Client: My target is a Zf-TFIIB domain-containing protein from Amycolatopsis: MWLVECPSFWDQGLVRPLVTESGTVVLRCDSCQAVWPTLADFEEMEWVEPDEPDWLVGAGVHVRPGTVRWASRPDVEAAGLGSLKWRALP

The starting nanobody is: QLQLVESGGGLVQAGGSLRLSCTASGSAKLLGWFRQGPGKEREFVAVIRVKVDLTYYVDSVKGRFTISRDNAKNTLYLQMNSLKSEDTAVYYCAAREGIFTDVETYWGKGTRVTVSS

Co-folded model of the target and the binder:
Amino acid sequence: MWLVECPSFWDQGLVRPLVTESGTVVLRCDSCQAVWPTLADFEEMEWVEPDEPDWLVGAGVHVRPGTVRWASRPDVEAAGLGSLKWRALP
Amino acid sequence: QLQLVESGGGLVQAGGSLRLSCTASGSAKLLGWFRQGPGKEREFVAVIRVKVDLTYYVDSVKGRFTISRDNAKNTLYLQMNSLKSEDTAVYYCAAREGIFTDVETYWGKGTRVTVSS
Repeated sequence: MWLVECPSFWDQGLVRPLVTESGTVVLRCDSCQAVWPTLADFEEMEWVEPDEPDWLVGAGVHVRPGTVRWASRPDVEAAGLGSLKWRALP
Repeated sequence: QLQLVESGGGLVQAGGSLRLSCTASGSAKLLGWFRQGPGKEREFVAVIRVKVDLTYYVDSVKGRFTISRDNAKNTLYLQMNSLKSEDTAVYYCAAREGIFTDVETYWGKGTRVTVSS
């Protein structure tokens, strides 16, 4: 599932919900490394480009490779994001 | 409806400089430049994230091009130095003004830059 095309000018990926190790749901482009830690950050177009060593995206949330998964419909609903206009992957 | 008007394009010799301007009718959160060379797809050149004042460039222009803006004039600039023939293109100003207007990238009409050897 995805929300919009990535708003970065150099990337054409899809912004998708991601379940982190802590269970927090963040938004991430599936093509570049841009992460929007909260919906408010996404509304303000304020992304983070996480990197080694911690892959930190704010507020103690990490997106370390191997510890994250793409969110399902139940995941986004449990995170309070179910009212957004989610689209099916092509 | 955000409107963007580019200016400053022209003919310049290789090694020369040009400064492009783009005047916006309102504020935006992302402002940038794209270009389309002859027979090529439109490609990213540079962008500025307005709130945090961070800039990003395609590798081929790093160190030669500088994106900047003047908040008081709602104007975006592209300073192009050490121009090469491969920089020949129509340059487009681009903007995203708002929160989650799906597909809303605003484009100018473009300004032509021709670099002669």

How does it sit?

Consultant: Every pose and outcome here is computed, not measured. With each chain numbered sequentially, the binder's Leu30, Phe34, Phe44, Val47, Ala94 and Arg96 surround target Phe9, in a loop. Binder Phe100 rests on helical residues, while Lys29, Arg49 and Asp102 form salt bridges.

Client: Binder Gly32 grazes target Phe9. Is G32M predicted to bind better, worse or the same?

Consultant: Far worse. No reliable pose emerges; methionine may crowd Phe9.

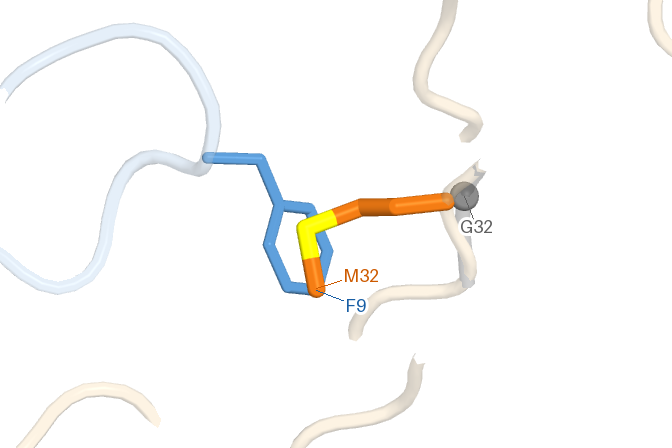
G32M overlaid on the parent's pose near target Phe9, with the old residue gray, the new orange and the target blue. Throughout, dashed lines are the polar contacts of just the one model drawn; the text follows the consensus of the predictions, so the two can differ.

Client: Binder Arg49 contacts target Glu46 and Trp47, Asp102 pairs with target Arg87, and Ile99 has no steady partner. Characterise R49W+I99N+D102W.

Consultant: Very unfavourable: predicted binding suffers badly. The pose is uncertain. Losing salt bridges may matter, but no swap is isolated.

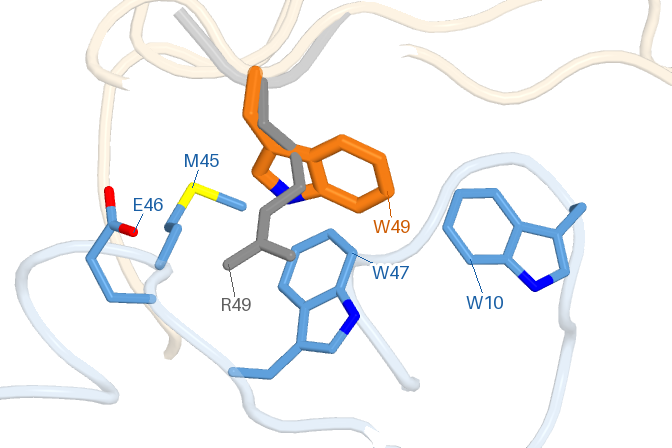
R49W overlaid on the parent's pose, near target Glu46 and Trp47.

Client: Binder Arg96 touches target Phe9 and hydrogen-bonds to the Cys6 and Pro7 backbone. What's the expected effect of R96F?

Consultant: Negative. The mutant has no dependable placement, perhaps because phenylalanine cannot supply those bonds.

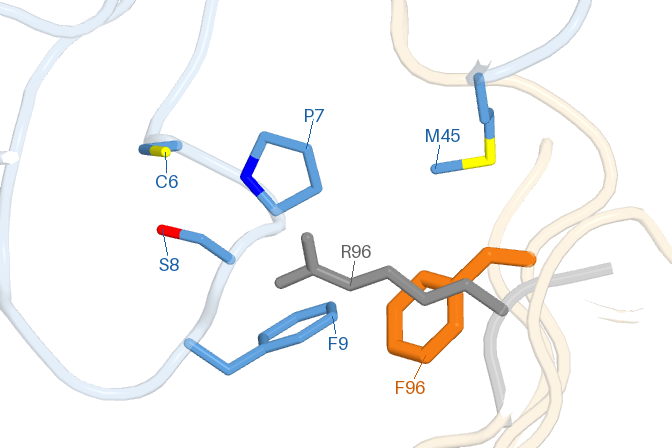
R96F beside target Cys6, Pro7 and Phe9.

Client: Binder Glu97 has no consistent contact. How does E97S compare?

Consultant: Better in prediction, so it becomes the parent. Ser97 brushes target Met45, and binder Arg96 gains a hydrogen bond to target Ser8's backbone. Removing negative charge near an acidic surface probably helps.

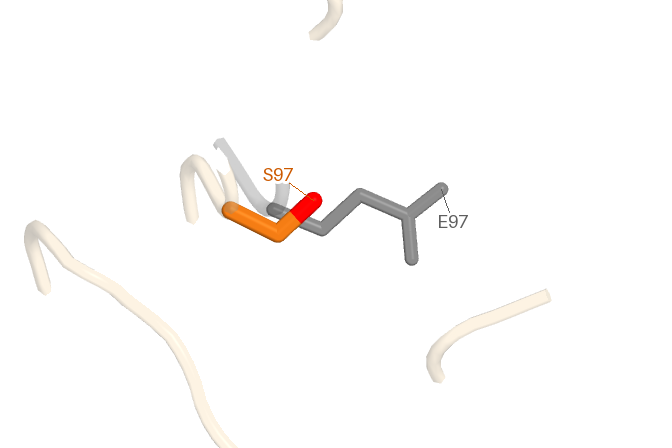
E97S, with no target residue close enough to draw.

Client: Binder Arg96 now bonds to the backbone of target Pro7 and Ser8. Characterise R96K.

Consultant: Unfavourable: modelled binding suffers, and the pose is unresolved. Lysine keeps the charge but may not reproduce arginine's forked hydrogen bonding.

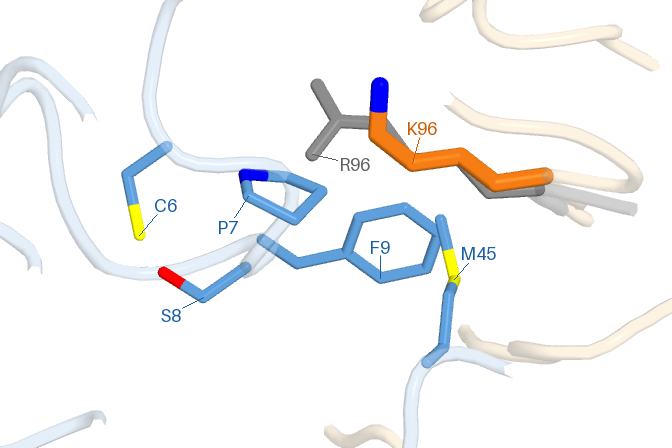
R96K beside target Pro7, Ser8 and Phe9.

Client: Binder Arg49 bonds to target Trp47's backbone and now pairs with Glu49. Binder Gly98 skims target Glu43 and Met45, and Thr101 skims target Val4. What does R49L+G98T+T101D do?

Consultant: The predicted effect is strongly negative, leaving no trustworthy pose. Leucine cannot make arginine's polar contacts, though the other swaps could also hurt.

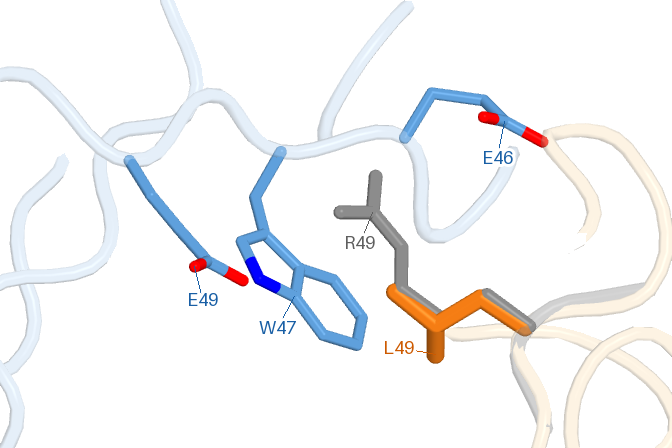
R49L overlaid on the parent's pose, near target Glu46, Trp47 and Glu49.

Client: Binder Arg49 has those same partners, Val52 grazes target Glu46, and Ile99 now lies against target Pro7, Phe42 and Met45. Is R49Q+V52S+I99V better, worse or the same?

Consultant: Far better in predicted binding, and all three swaps carry forward. Gln49 keeps the Trp47 backbone bond, Val99 keeps isoleucine's partners, and Ser52 hydrogen-bonds to Glu46 through side chain and backbone. Binder Lys51's backbone also bonds to Glu46, although Tyr56 and Arg96 lose bonds to target Glu49 and Ser8. The network around Glu46 plausibly helps, but no single swap can take credit.

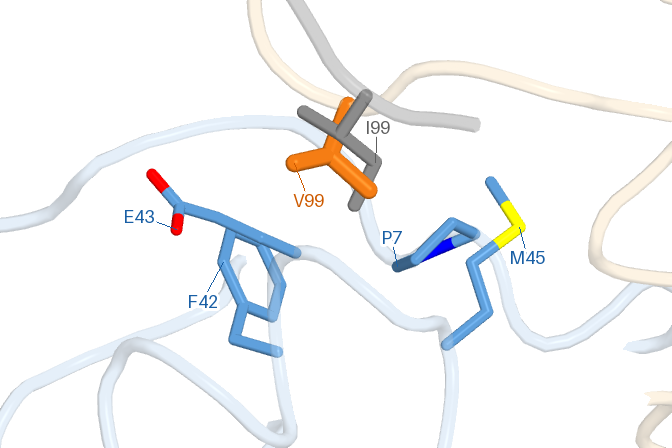
I99V among target Pro7, Phe42, Glu43 and Met45.

Client: In this parent, Arg96 rests against target Pro7, Phe9 and Met45. Characterise R96K here.

Consultant: Neutral: expected binding is about unaltered, so the parent stays. Lysine keeps those contacts. With arginine's backbone bonds already gone, a long, positive side chain seems sufficient.

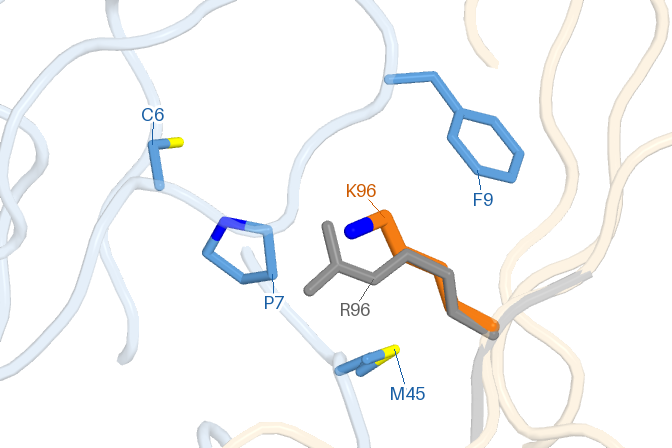
R96K beside target Pro7, Phe9 and Met45.

Client: Binder Phe100 nestles among target Leu3, Val4, Leu39, Phe42 and Glu43. What's the predicted effect of F100R?

Consultant: Negative. Arginine finds no lasting contact, presumably because its charged tip suits this largely hydrophobic patch poorly.

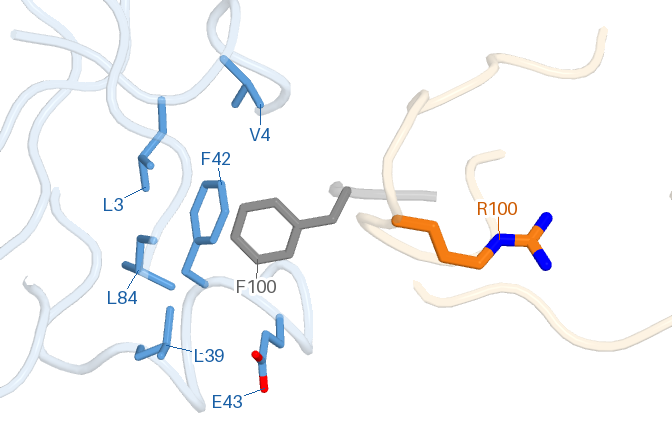
F100R near target Leu3, Val4, Leu39 and Phe42.

Client: Binder Leu30 sits against target Phe9, Met45 and Trp47. Should L30Y bind better, worse or the same?

Consultant: Far worse, by prediction. No convincing pose appears; tyrosine is probably too bulky.

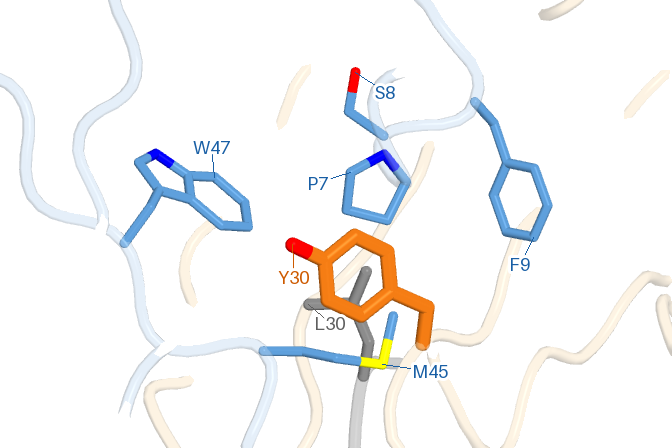
L30Y among target Phe9, Met45 and Trp47.

Client: Binder Gly32 and Ser97 lightly touch target Phe9 and Met45 respectively, while Arg96 contacts both and Pro7. Characterise G32I+R96Y+S97Y.

Consultant: Unfavourable: computed binding suffers. Ile32 meets Phe9 and Tyr97 brushes Met45, but Tyr96 misses Pro7. Binder Ala94 leaves Phe9, and Lys29 loses its salt bridge to target Glu44. The combined bulk may disturb the fit.

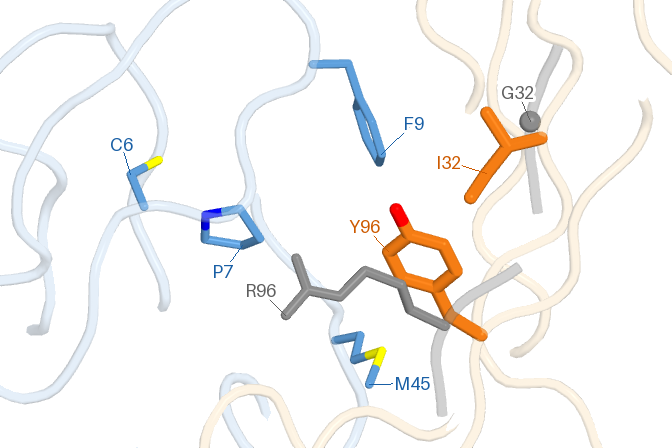
R96Y and G32I near target Pro7, Phe9 and Met45.

Client: Binder Leu30 and Gln49 both contact target Trp47, and Phe100 covers the hydrophobic patch. What's the effect of L30M+Q49K+F100M?

Consultant: Strongly negative for predicted binding. Met30 and Lys49 preserve their positions' contacts, but Met100 retains only target Phe42, and binder Val99 loses its packing. That suggests trouble around position 100, without isolating it.

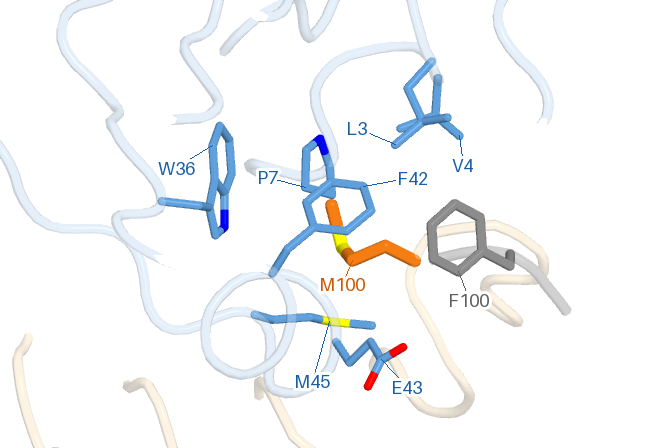
F100M near target Leu3, Val4, Phe42 and Glu43.

Client: Binder Gln49 lies against target Glu46 and Trp47, bonding to the latter's backbone. How does Q49I compare with the parent?

Consultant: Its modelled binding is far worse, with no settled pose. Isoleucine's side chain cannot hydrogen-bond, and its branching may fit badly.

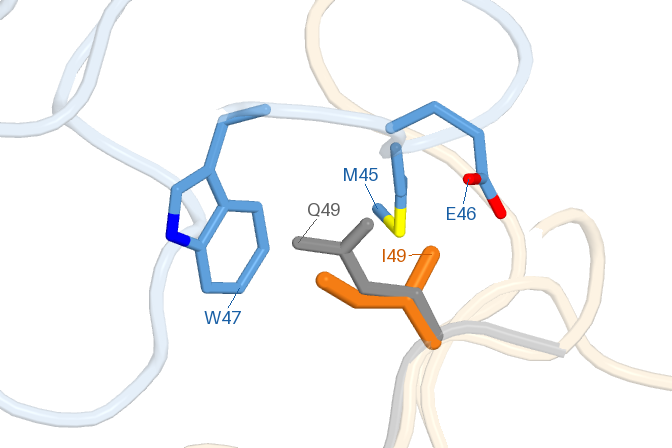
Q49I overlaid on the parent's pose, near target Met45, Glu46 and Trp47.

Client: Binder Lys29 pairs with target Glu44, Arg96 leans on target Pro7, Phe9 and Met45, and Phe100 occupies its patch. Characterise K29A+R96D+F100Y.

Consultant: Very unfavourable: predicted binding drops sharply. The pose shifts, binder Ala29, Asp96 and Val99 disengage, and Tyr100 misses target Val4 and Leu39. A more negative binder probably suits this acidic surface poorly, though the swaps are inseparable.

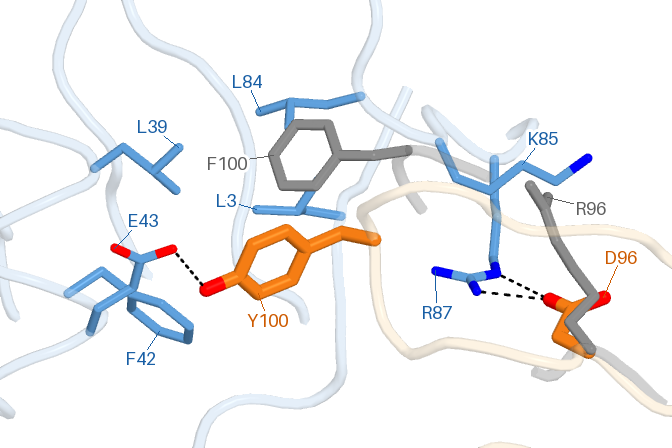
F100Y and R96D, with the parent overlaid on the new pose, near target Leu3, Phe42 and Glu43.

Client: Binder Val47 touches target Phe9 and Trp47, Gln49 bonds to that tryptophan's backbone, and Arg96 flanks Phe9. What's the expected effect of V47L+Q49M+R96M?

Consultant: Negative. Leu47 adds target Trp10 and both methionines keep the earlier packing, but the backbone bond and binder Lys29's salt bridge disappear. Hydrophobic contact apparently fails to compensate.

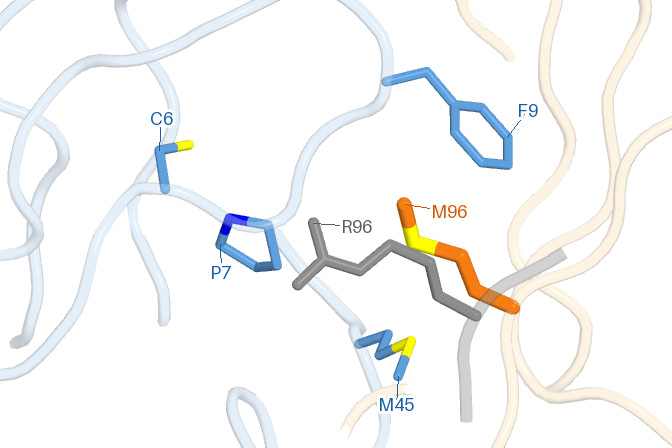
R96M beside target Pro7, Phe9 and Met45.

Client: Binder Leu54 only just reaches target Trp47. Is L54R predicted to be better, worse or the same?

Consultant: Better, and it becomes the parent. Arg54 forms a salt bridge with target Glu46 and hydrogen-bonds to Trp47's backbone. Its reach and charge likely turn a marginal position into a useful one.

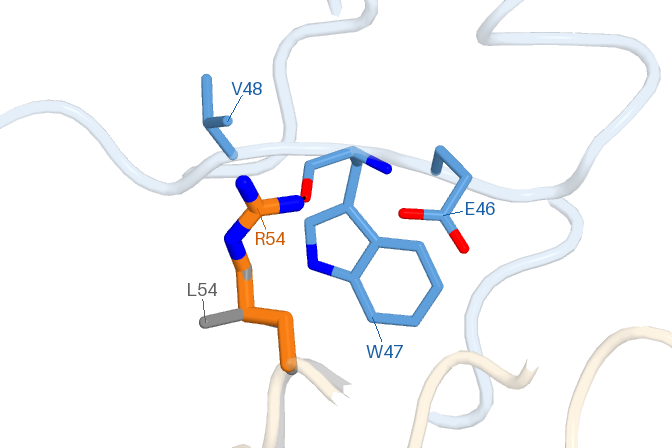
L54R beside target Glu46, Trp47 and Val48.

Client: Binder Leu30 still contacts target Phe9, Met45 and Trp47. Characterise L30W.

Consultant: Very unfavourable: modelled binding suffers greatly. Trp30 keeps those partners, touches target Ser8 and bonds to Pro7's backbone. However, binder Ala94 and Arg96 lose Phe9, and Phe100 loses target Glu43. The large ring seemingly displaces its neighbours.

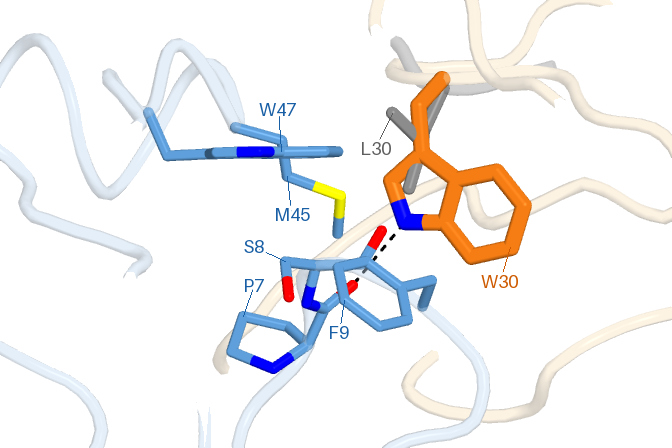
L30W among target Pro7, Ser8, Phe9, Met45 and Trp47.

Client: Which design comes out best overall?

Consultant: The mutant carrying R49Q+V52S+L54R+E97S+I99V, predicted to bind far better than the start, with a confidently modelled interface: QLQLVESGGGLVQAGGSLRLSCTASGSAKLLGWFRQGPGKEREFVAVIQVKSDRTYYVDSVKGRFTISRDNAKNTLYLQMNSLKSEDTAVYYCAARSGVFTDVETYWGKGTRVTVSS

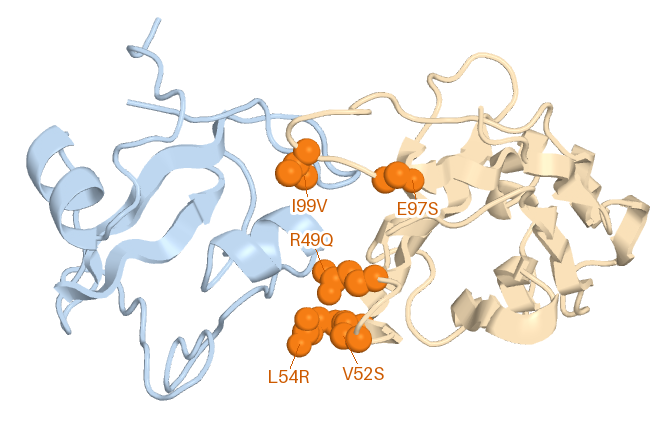
The final complex, with the target pale blue, the binder pale orange and side chains changed from the start as orange spheres.

Client: So what does this target want from a binder?

Consultant: The predictions favour a snug hydrophobic cradle for target Phe9, built from binder Leu30, Phe34, Phe44, Val47 and Ala94, with glycine at 32. Binder Val99 and Phe100 cover the patch around target Phe42. Position 96 suits arginine, or lysine where it only packs.

Along the target's acidic stretch, they favour hydrogen bonding and positive charge: binder Lys29 for target Glu44; Ser52, Arg54 and the Lys51 backbone for target Glu46; and Gln49 with Arg54 for target Trp47's backbone. Serine is preferred to glutamate at binder position 97.

They argue against large rings at binder position 30, bulk at 32, nonpolar side chains at 49, phenylalanine at 96 and arginine at 100.